# Designing a minibinder for a DUF2442 domain-containing protein

The target was a bacterial DUF2442 domain-containing protein.

Target sequence: MSIILTTNEILSEPIASDVWVKNRTVFIQLTDGRILGFPPNRFTRLKSATDEQLSKVEIRLNGYALRWEELDEDLTVKGILLGNFQLKQDS

Starting binder: SLSPKEKAAIAQNLRERTEELKTYSSKKFQIAAGEILIEAFEKLEQSPDLQEAISTLKKFVQKVKNQ

The predicted pose of the binder on its target:
Amino acid sequence: MSIILTTNEILSEPIASDVWVKNRTVFIQLTDGRILGFPPNRFTRLKSATDEQLSKVEIRLNGYALRWEELDEDLTVKGILLGNFQLKQDS
Amino acid sequence: SLSPKEKAAIAQNLRERTEELKTYSSKKFQIAAGEILIEAFEKLEQSPDLQEAISTLKKFVQKVKNQ
Repeated sequence: MSIILTTNEILSEPIASDVWVKNRTVFIQLTDGRILGFPPNRFTRLKSATDEQLSKVEIRLNGYALRWEELDEDLTVKGILLGNFQLKQDS
Repeated sequence: SLSPKEKAAIAQNLRERTEELKTYSSKKFQIAAGEILIEAFEKLEQSPDLQEAISTLKKFVQKVKNQ
């Protein structure tokens, strides 16, 4: 059971409530109502992924992170919002 | 104001996220995600249970930073 802390009065920042991929763009539904899209091209492991691999994104850490298990790639939602593109330096 | 049941659920959620975070291999990700979680949960209505869960996560992040 996943608990997402969603209220318009309590959350300090938006987190992911849904994620999907269309035309190689990764889309995140945020708890504040916005939808954020980002292309995979600045993330080395996502850029080289097949469309099928890219589509296998999962929400982790109760909405604070995205993970592609097959690619061993992890992104924080806050990092995506801020444009931070290198969370795993030695990979 | 949060009920006691809601306060317990929030603290338990953070404990579960802390254990989940320990399963990651990237130290940089563990530190970044851990700090994001700490900041987010410190802004919620505090309880002793939540404060203990935050302290546990802070200790884990510091341990990773020291590796």

Nothing was measured in a laboratory: every structure was computed, and every outcome was judged from the predicted interface.

## Around target Leu61

In round 1, the binder carrying Glu20Ser was predicted to be far weaker than the starting design. Binder Glu20, on helix 1, had rested against target Leu61 and hydrogen-bonded to its backbone. Serine was probably too short to do the same, although the variant yielded no reliable complex to inspect.

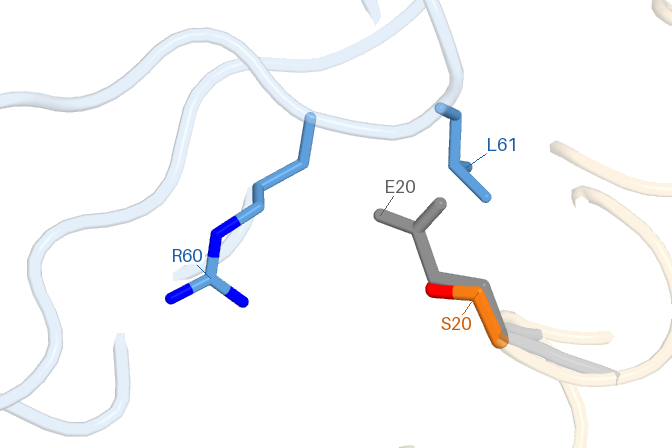
Glu20Ser overlaid on the earlier pose near target Arg60 and Leu61, with the old side chain gray, the new one orange and target residues blue. Dashes in these pictures mark polar contacts in a single prediction; some don't hold up in repeat predictions, and the text doesn't count them.

In round 2, calculations indicated that Phe29Leu strongly disfavored complex formation. On helix 2, binder Phe29 had covered target Leu61, Ala65, Asp74, Leu75 and Thr76. The variant could not be placed with confidence, suggesting that a smaller hydrophobic group could not replace the broad ring.

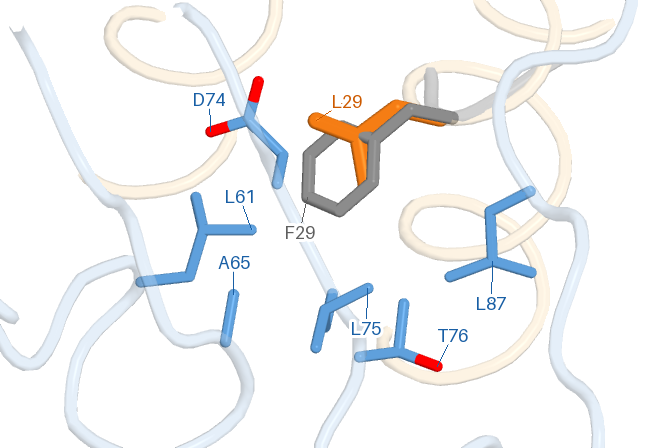
Phe29Leu overlaid on the earlier pose, with target Leu61, Ala65, Asp74, Leu75, Thr76 and Leu87.

## Target Ile10, Leu61 and Tyr64

Round 3 compared Ile10Val with the starting design, and its predicted binding was better. Binder Ile10, on helix 1, had lacked a steady partner, whereas the smaller valine touched the target's own Ile10. Binder Phe41 also met target Leu11, and binder Glu39 no longer sat near the like-charged target Glu13, possibly easing repulsion. This variant became the current lead.

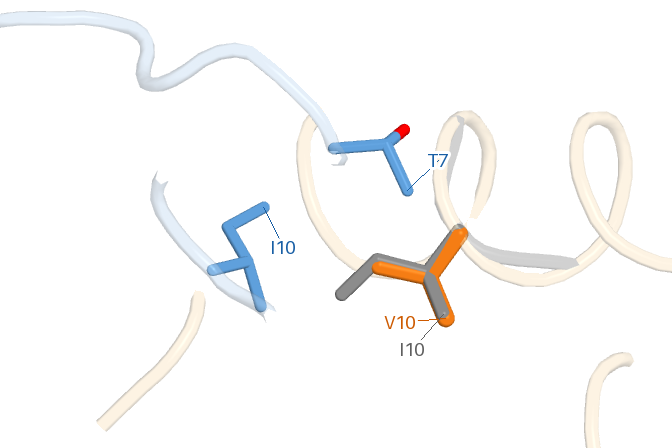
Ile10Val near target Thr7 and Ile10, with the earlier binder overlaid on the new pose.

Introducing Leu21Val in round 4 sharply lowered predicted affinity. Both residues touched target Leu61 from helix 1, so the contacts alone did not explain the drop. The shorter valine may have fitted less snugly.

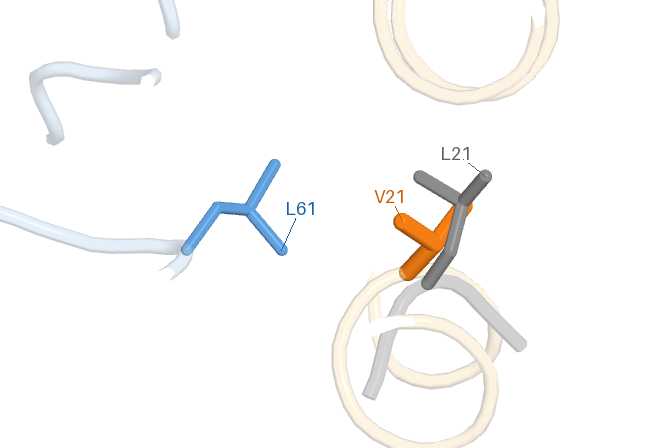
Leu21Val beside target Leu61.

The Ile36Lys variant of round 5 was expected to bind far less strongly. Binder Ile36, on helix 2, had lain against target Tyr64, Thr76 and Lys78. The variant sat differently, with its lysine against target Leu87, perhaps because a positive charge was unwelcome beside target Lys78.

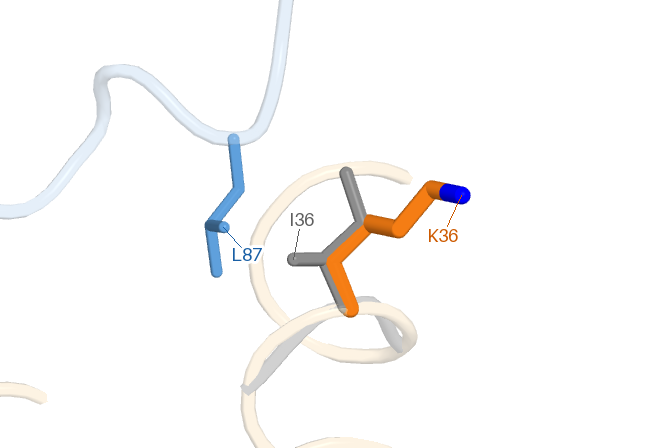
Ile36Lys near target Leu87, with the earlier binder overlaid on the new pose.

As a result of Glu20Asp, Tyr24Ile and Ile36Val in round 6, predicted affinity fell. Binder Asp20 kept the backbone hydrogen bond and added a salt bridge to target Arg60. Binder loop residue 24 exchanged target Asp74 for Leu61 and Arg67, while binder Val36 retained only target Tyr64. Binder Leu37 and Ala40 left that tyrosine, and binder Glu39 lost its salt bridge to target Lys78. Losses along helix 2 may have outweighed gains along helix 1.

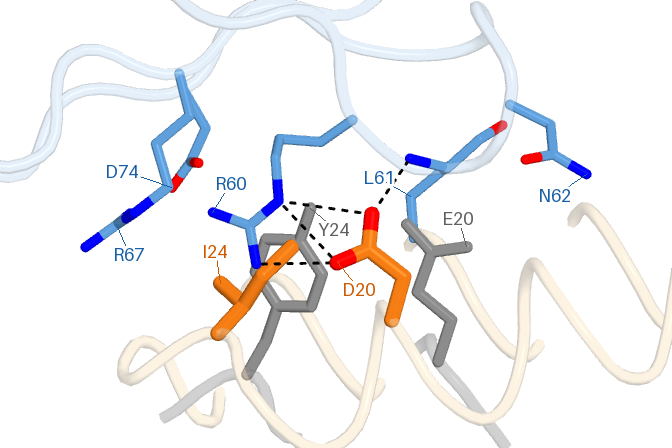
Tyr24Ile and Glu20Asp with target Arg60, Leu61, Asn62, Arg67 and Asp74.

Carrying Arg17Leu, Ala40Trp and Leu44Ala, the round 7 binder was predicted to be far weaker than the current lead. Binder Leu17 added target Tyr64, and binder Trp40 extended to target Ile15 and Lys78. However, binder Ala44 lost target Ile10 and only grazed Leu11, and binder Ile36 left target Tyr64. Crowding at position 40 or lost hydrophobic surface at 44 could have been responsible.

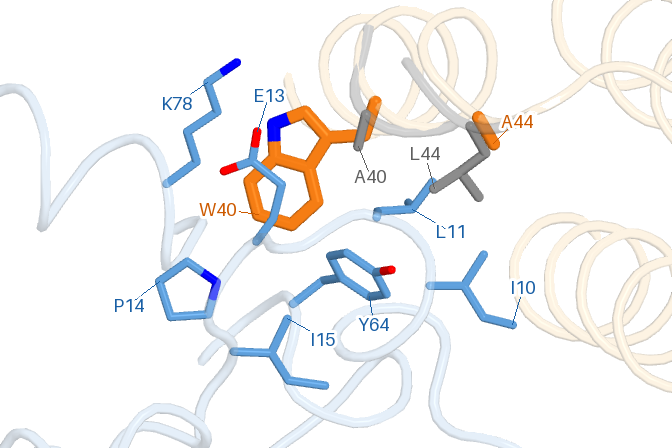
Ala40Trp and Leu44Ala among target residues including Ile10, Leu11, Glu13, Ile15, Tyr64 and Lys78.

In round 8, calculations indicated that Phe29Arg heavily disfavored the complex. The binder adopted another orientation, in which its Arg29 had no stable partner. A flexible, charged side chain seemed poorly suited to the patch around target Leu61 and Ala65 that the ring had covered, despite the acidic target Asp74 nearby.

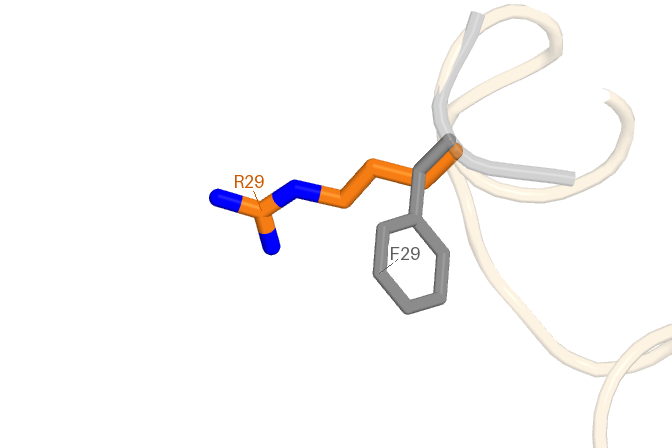
Phe29Arg, with the earlier binder overlaid on the new pose.

## Target Asn62 and its neighbors

Round 9 set Arg17Ile against the current lead, and its computed binding was far better. On helix 1, isoleucine kept arginine's contacts with target Leu61 and Asn62 and added Tyr64. Hydrogen bonds appeared between binder Asn13 and target Asn62, and between the backbone of binder Ala40 and target Ser12. Binder Val10 switched from target Ile10 to Leu5. A compact, uncharged residue may have let both helices settle more closely. This became the current lead.

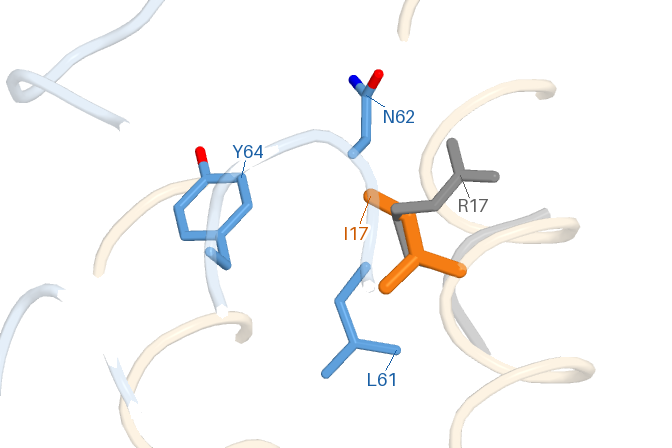
Arg17Ile with target Leu61, Asn62 and Tyr64.

Introducing Lys7Leu, Ile17Gln and Tyr24Phe in round 10 left predicted affinity about the same. Binder position 7 had no lasting contact before or after. Binder Gln17 lost target Tyr64, and the hydrogen bonds gained in round 9 disappeared, while binder Phe24 added target Arg60 to Leu61 and Asp74. Gains and losses may have cancelled, and the mutations were not kept.

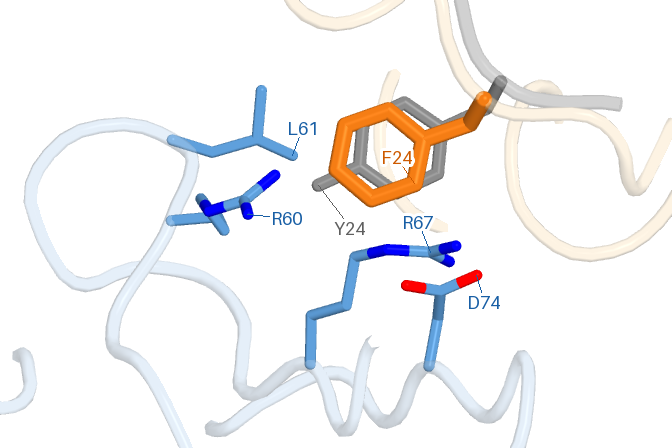
Tyr24Phe with target Arg60, Leu61, Arg67 and Asp74.

Round 11's variant, with Leu2Ala, Ile17Leu and Tyr24Phe, was expected to bind about as strongly as the current lead, which stayed in place. Binder loop residue 2 lost target Ile10, binder Leu17 lost target Tyr64, and binder Phe24 again reached target Arg60. Leucine was tolerated at position 17 here, suggesting that round 7's trouble lay in its other mutations.

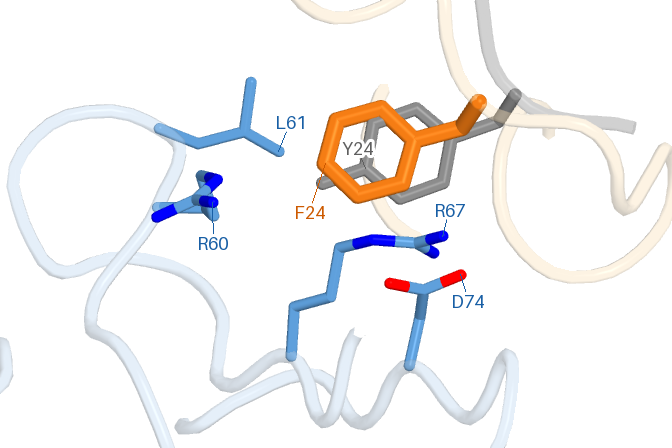
Tyr24Phe in round 11, beside target Arg60, Leu61, Arg67 and Asp74.

## Along the binder's helices

As a result of Phe29Ser, Phe41Arg and Lys43Arg in round 12, much predicted affinity was lost. The binder shifted, and its small, polar Ser29 merely brushed target Asp74. Binder Arg41 touched target Leu11 and hydrogen-bonded to Tyr64, where phenylalanine had packed, while binder residue 43 left target Ser12. Removing the ring at 29 was a plausible cause, though not an isolated one.

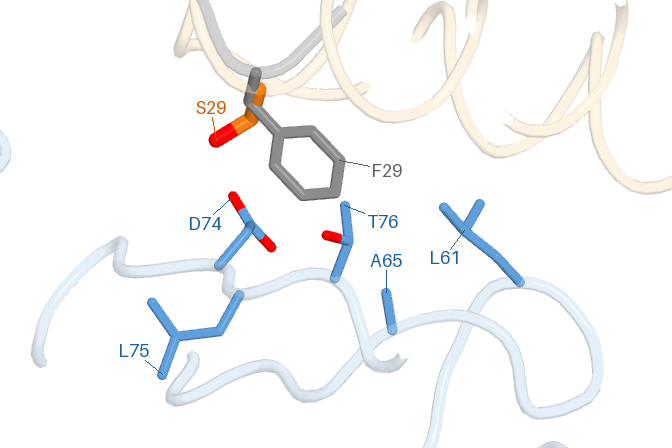
Phe29Ser with target Leu61, Ala65, Asp74, Leu75 and Thr76.

Carrying Ala9His, the round 13 binder was predicted to differ little from the current lead and was not retained. This helix 1 position traded a faint touch on target Leu5 for one on Thr6, as might be expected at the rim of an interface.

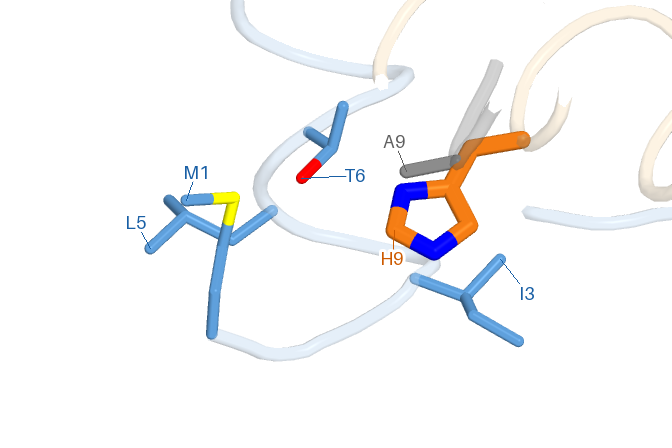
Ala9His near target Met1, Ile3, Leu5 and Thr6.

In round 14, calculations indicated that Phe29Gly strongly disfavored association. No dependable complex emerged. Glycine left no side chain to cover target Leu61, Asp74, Leu75 and Thr76, and may also have loosened helix 2.

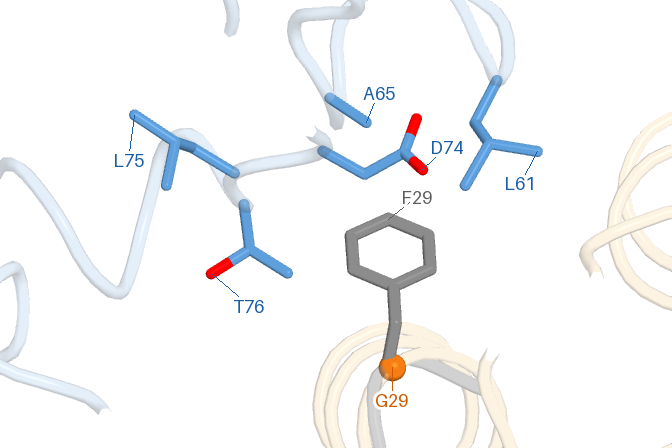
Phe29Gly overlaid on the earlier pose, with target Leu61, Ala65, Asp74, Leu75 and Thr76.

Round 15 compared Leu37Phe with the current lead, and its predicted binding was far worse. Binder Leu37, on helix 2, had nestled against target Tyr64. The larger, rigid ring perhaps did not fit, but the variant's placement was too uncertain to confirm this.

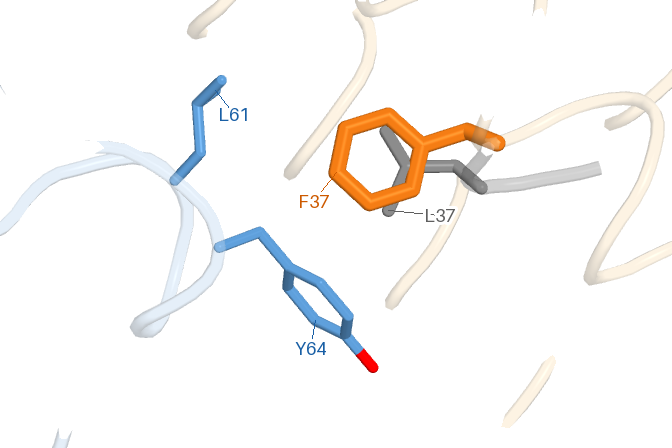
Leu37Phe with target Leu61 and Tyr64.

Introducing Ile17Val in round 16 roughly preserved predicted affinity, and the current lead stood. Valine kept target Leu61 but lost Asn62 and Tyr64. Reaching that tyrosine from position 17 therefore seemed dispensable, and round 9's gain may have come mainly from removing the long, charged arginine.

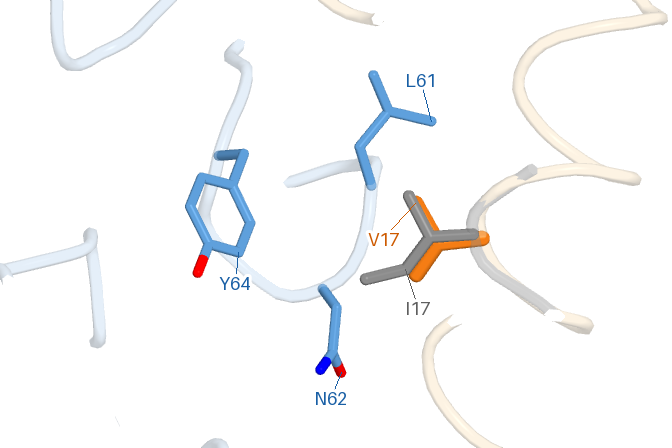
Ile17Val with target Leu61, Asn62 and Tyr64.

## The target's N-terminal segment and the binder's loops

The Ala9Lys variant of round 17 was expected to bind about as strongly as the current lead and was not kept. Alanine had skimmed target Leu5, and lysine found no regular partner, presumably leaving its charge in water.

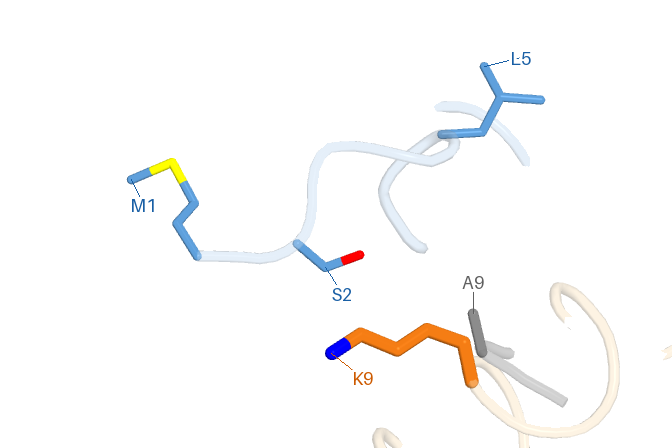
Ala9Lys near target Met1, Ser2 and Leu5.

As a result of Val10Ile, Tyr24Phe and Leu44Phe in round 18, predicted affinity was gained. The restored binder Ile10 touched target Ile10 instead of Leu5, and binder Phe24 added target Arg60. Binder Phe44 kept target Leu11 and Ser12 and also reached target Ile10, while binder Lys43 formed a salt bridge with target Glu13. Broader coverage of this target loop may have helped, but no single mutation could be credited. This became the current lead.

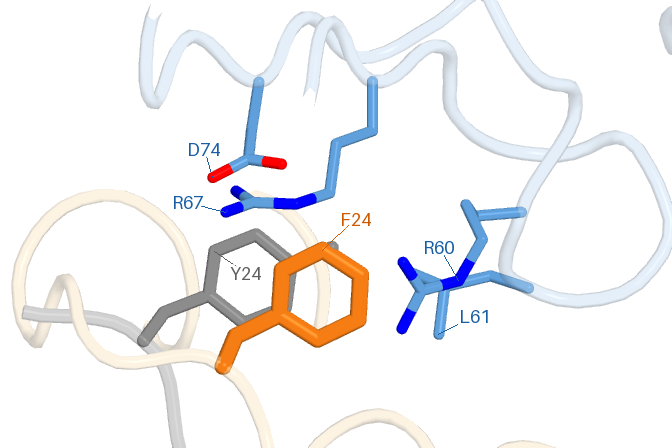
Tyr24Phe in round 18, with target Arg60, Leu61, Arg67 and Asp74.

Carrying Glu39Ser, Ala40Pro and Phe44Leu, the round 19 binder was predicted to be weaker than the current lead. Binder Ser39 lost the salt bridge to target Lys78, binder Pro40 lost the backbone hydrogen bond to target Ser12, and binder Leu44 no longer reached target Ile10. Proline may also have distorted helix 2, but these effects could not be separated.

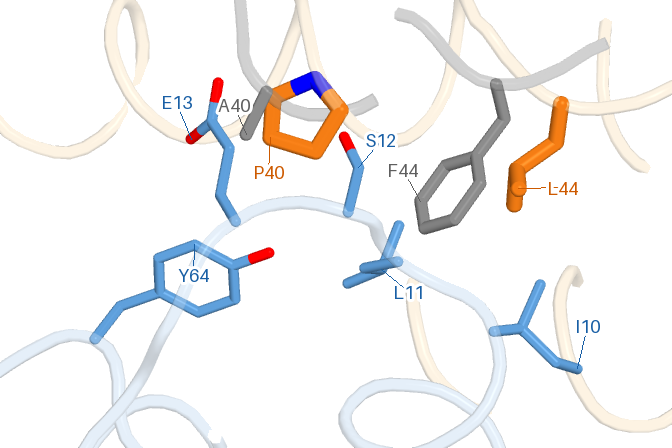
Ala40Pro and Phe44Leu with target Ile10, Leu11, Ser12, Glu13 and Tyr64.

## The whole interface

The best design came from round 18, with a confidently modelled interface and far better predicted binding than the start. It carried Arg17Ile, Tyr24Phe and Leu44Phe, position 10 having returned to isoleucine.

Final binder: SLSPKEKAAIAQNLREITEELKTFSSKKFQIAAGEILIEAFEKFEQSPDLQEAISTLKKFVQKVKNQ

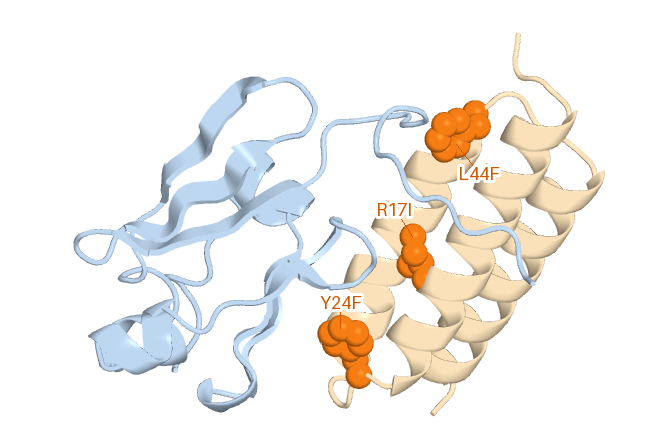
The final complex, with the target pale blue, the binder pale orange and side chains that differ from the start as orange spheres.

The predictions favored a closely fitted hydrophobic face over target Leu61 and Tyr64. On the binder, this meant phenylalanine at 29, leucine at 21 and 37, isoleucine at 36, and an uncharged residue such as isoleucine or valine at 17. They also favored glutamate at 20, within reach of the target Leu61 backbone. Support for binder Phe24, Glu39, Ala40 and Phe44 came only from combined mutations, while position 9 tolerated both replacements tried. The changes to avoid, by these predictions, were shrinking binder positions 21 or 29, placing serine at 20, enlarging 37, and putting positive charge at 17, 29 or 36.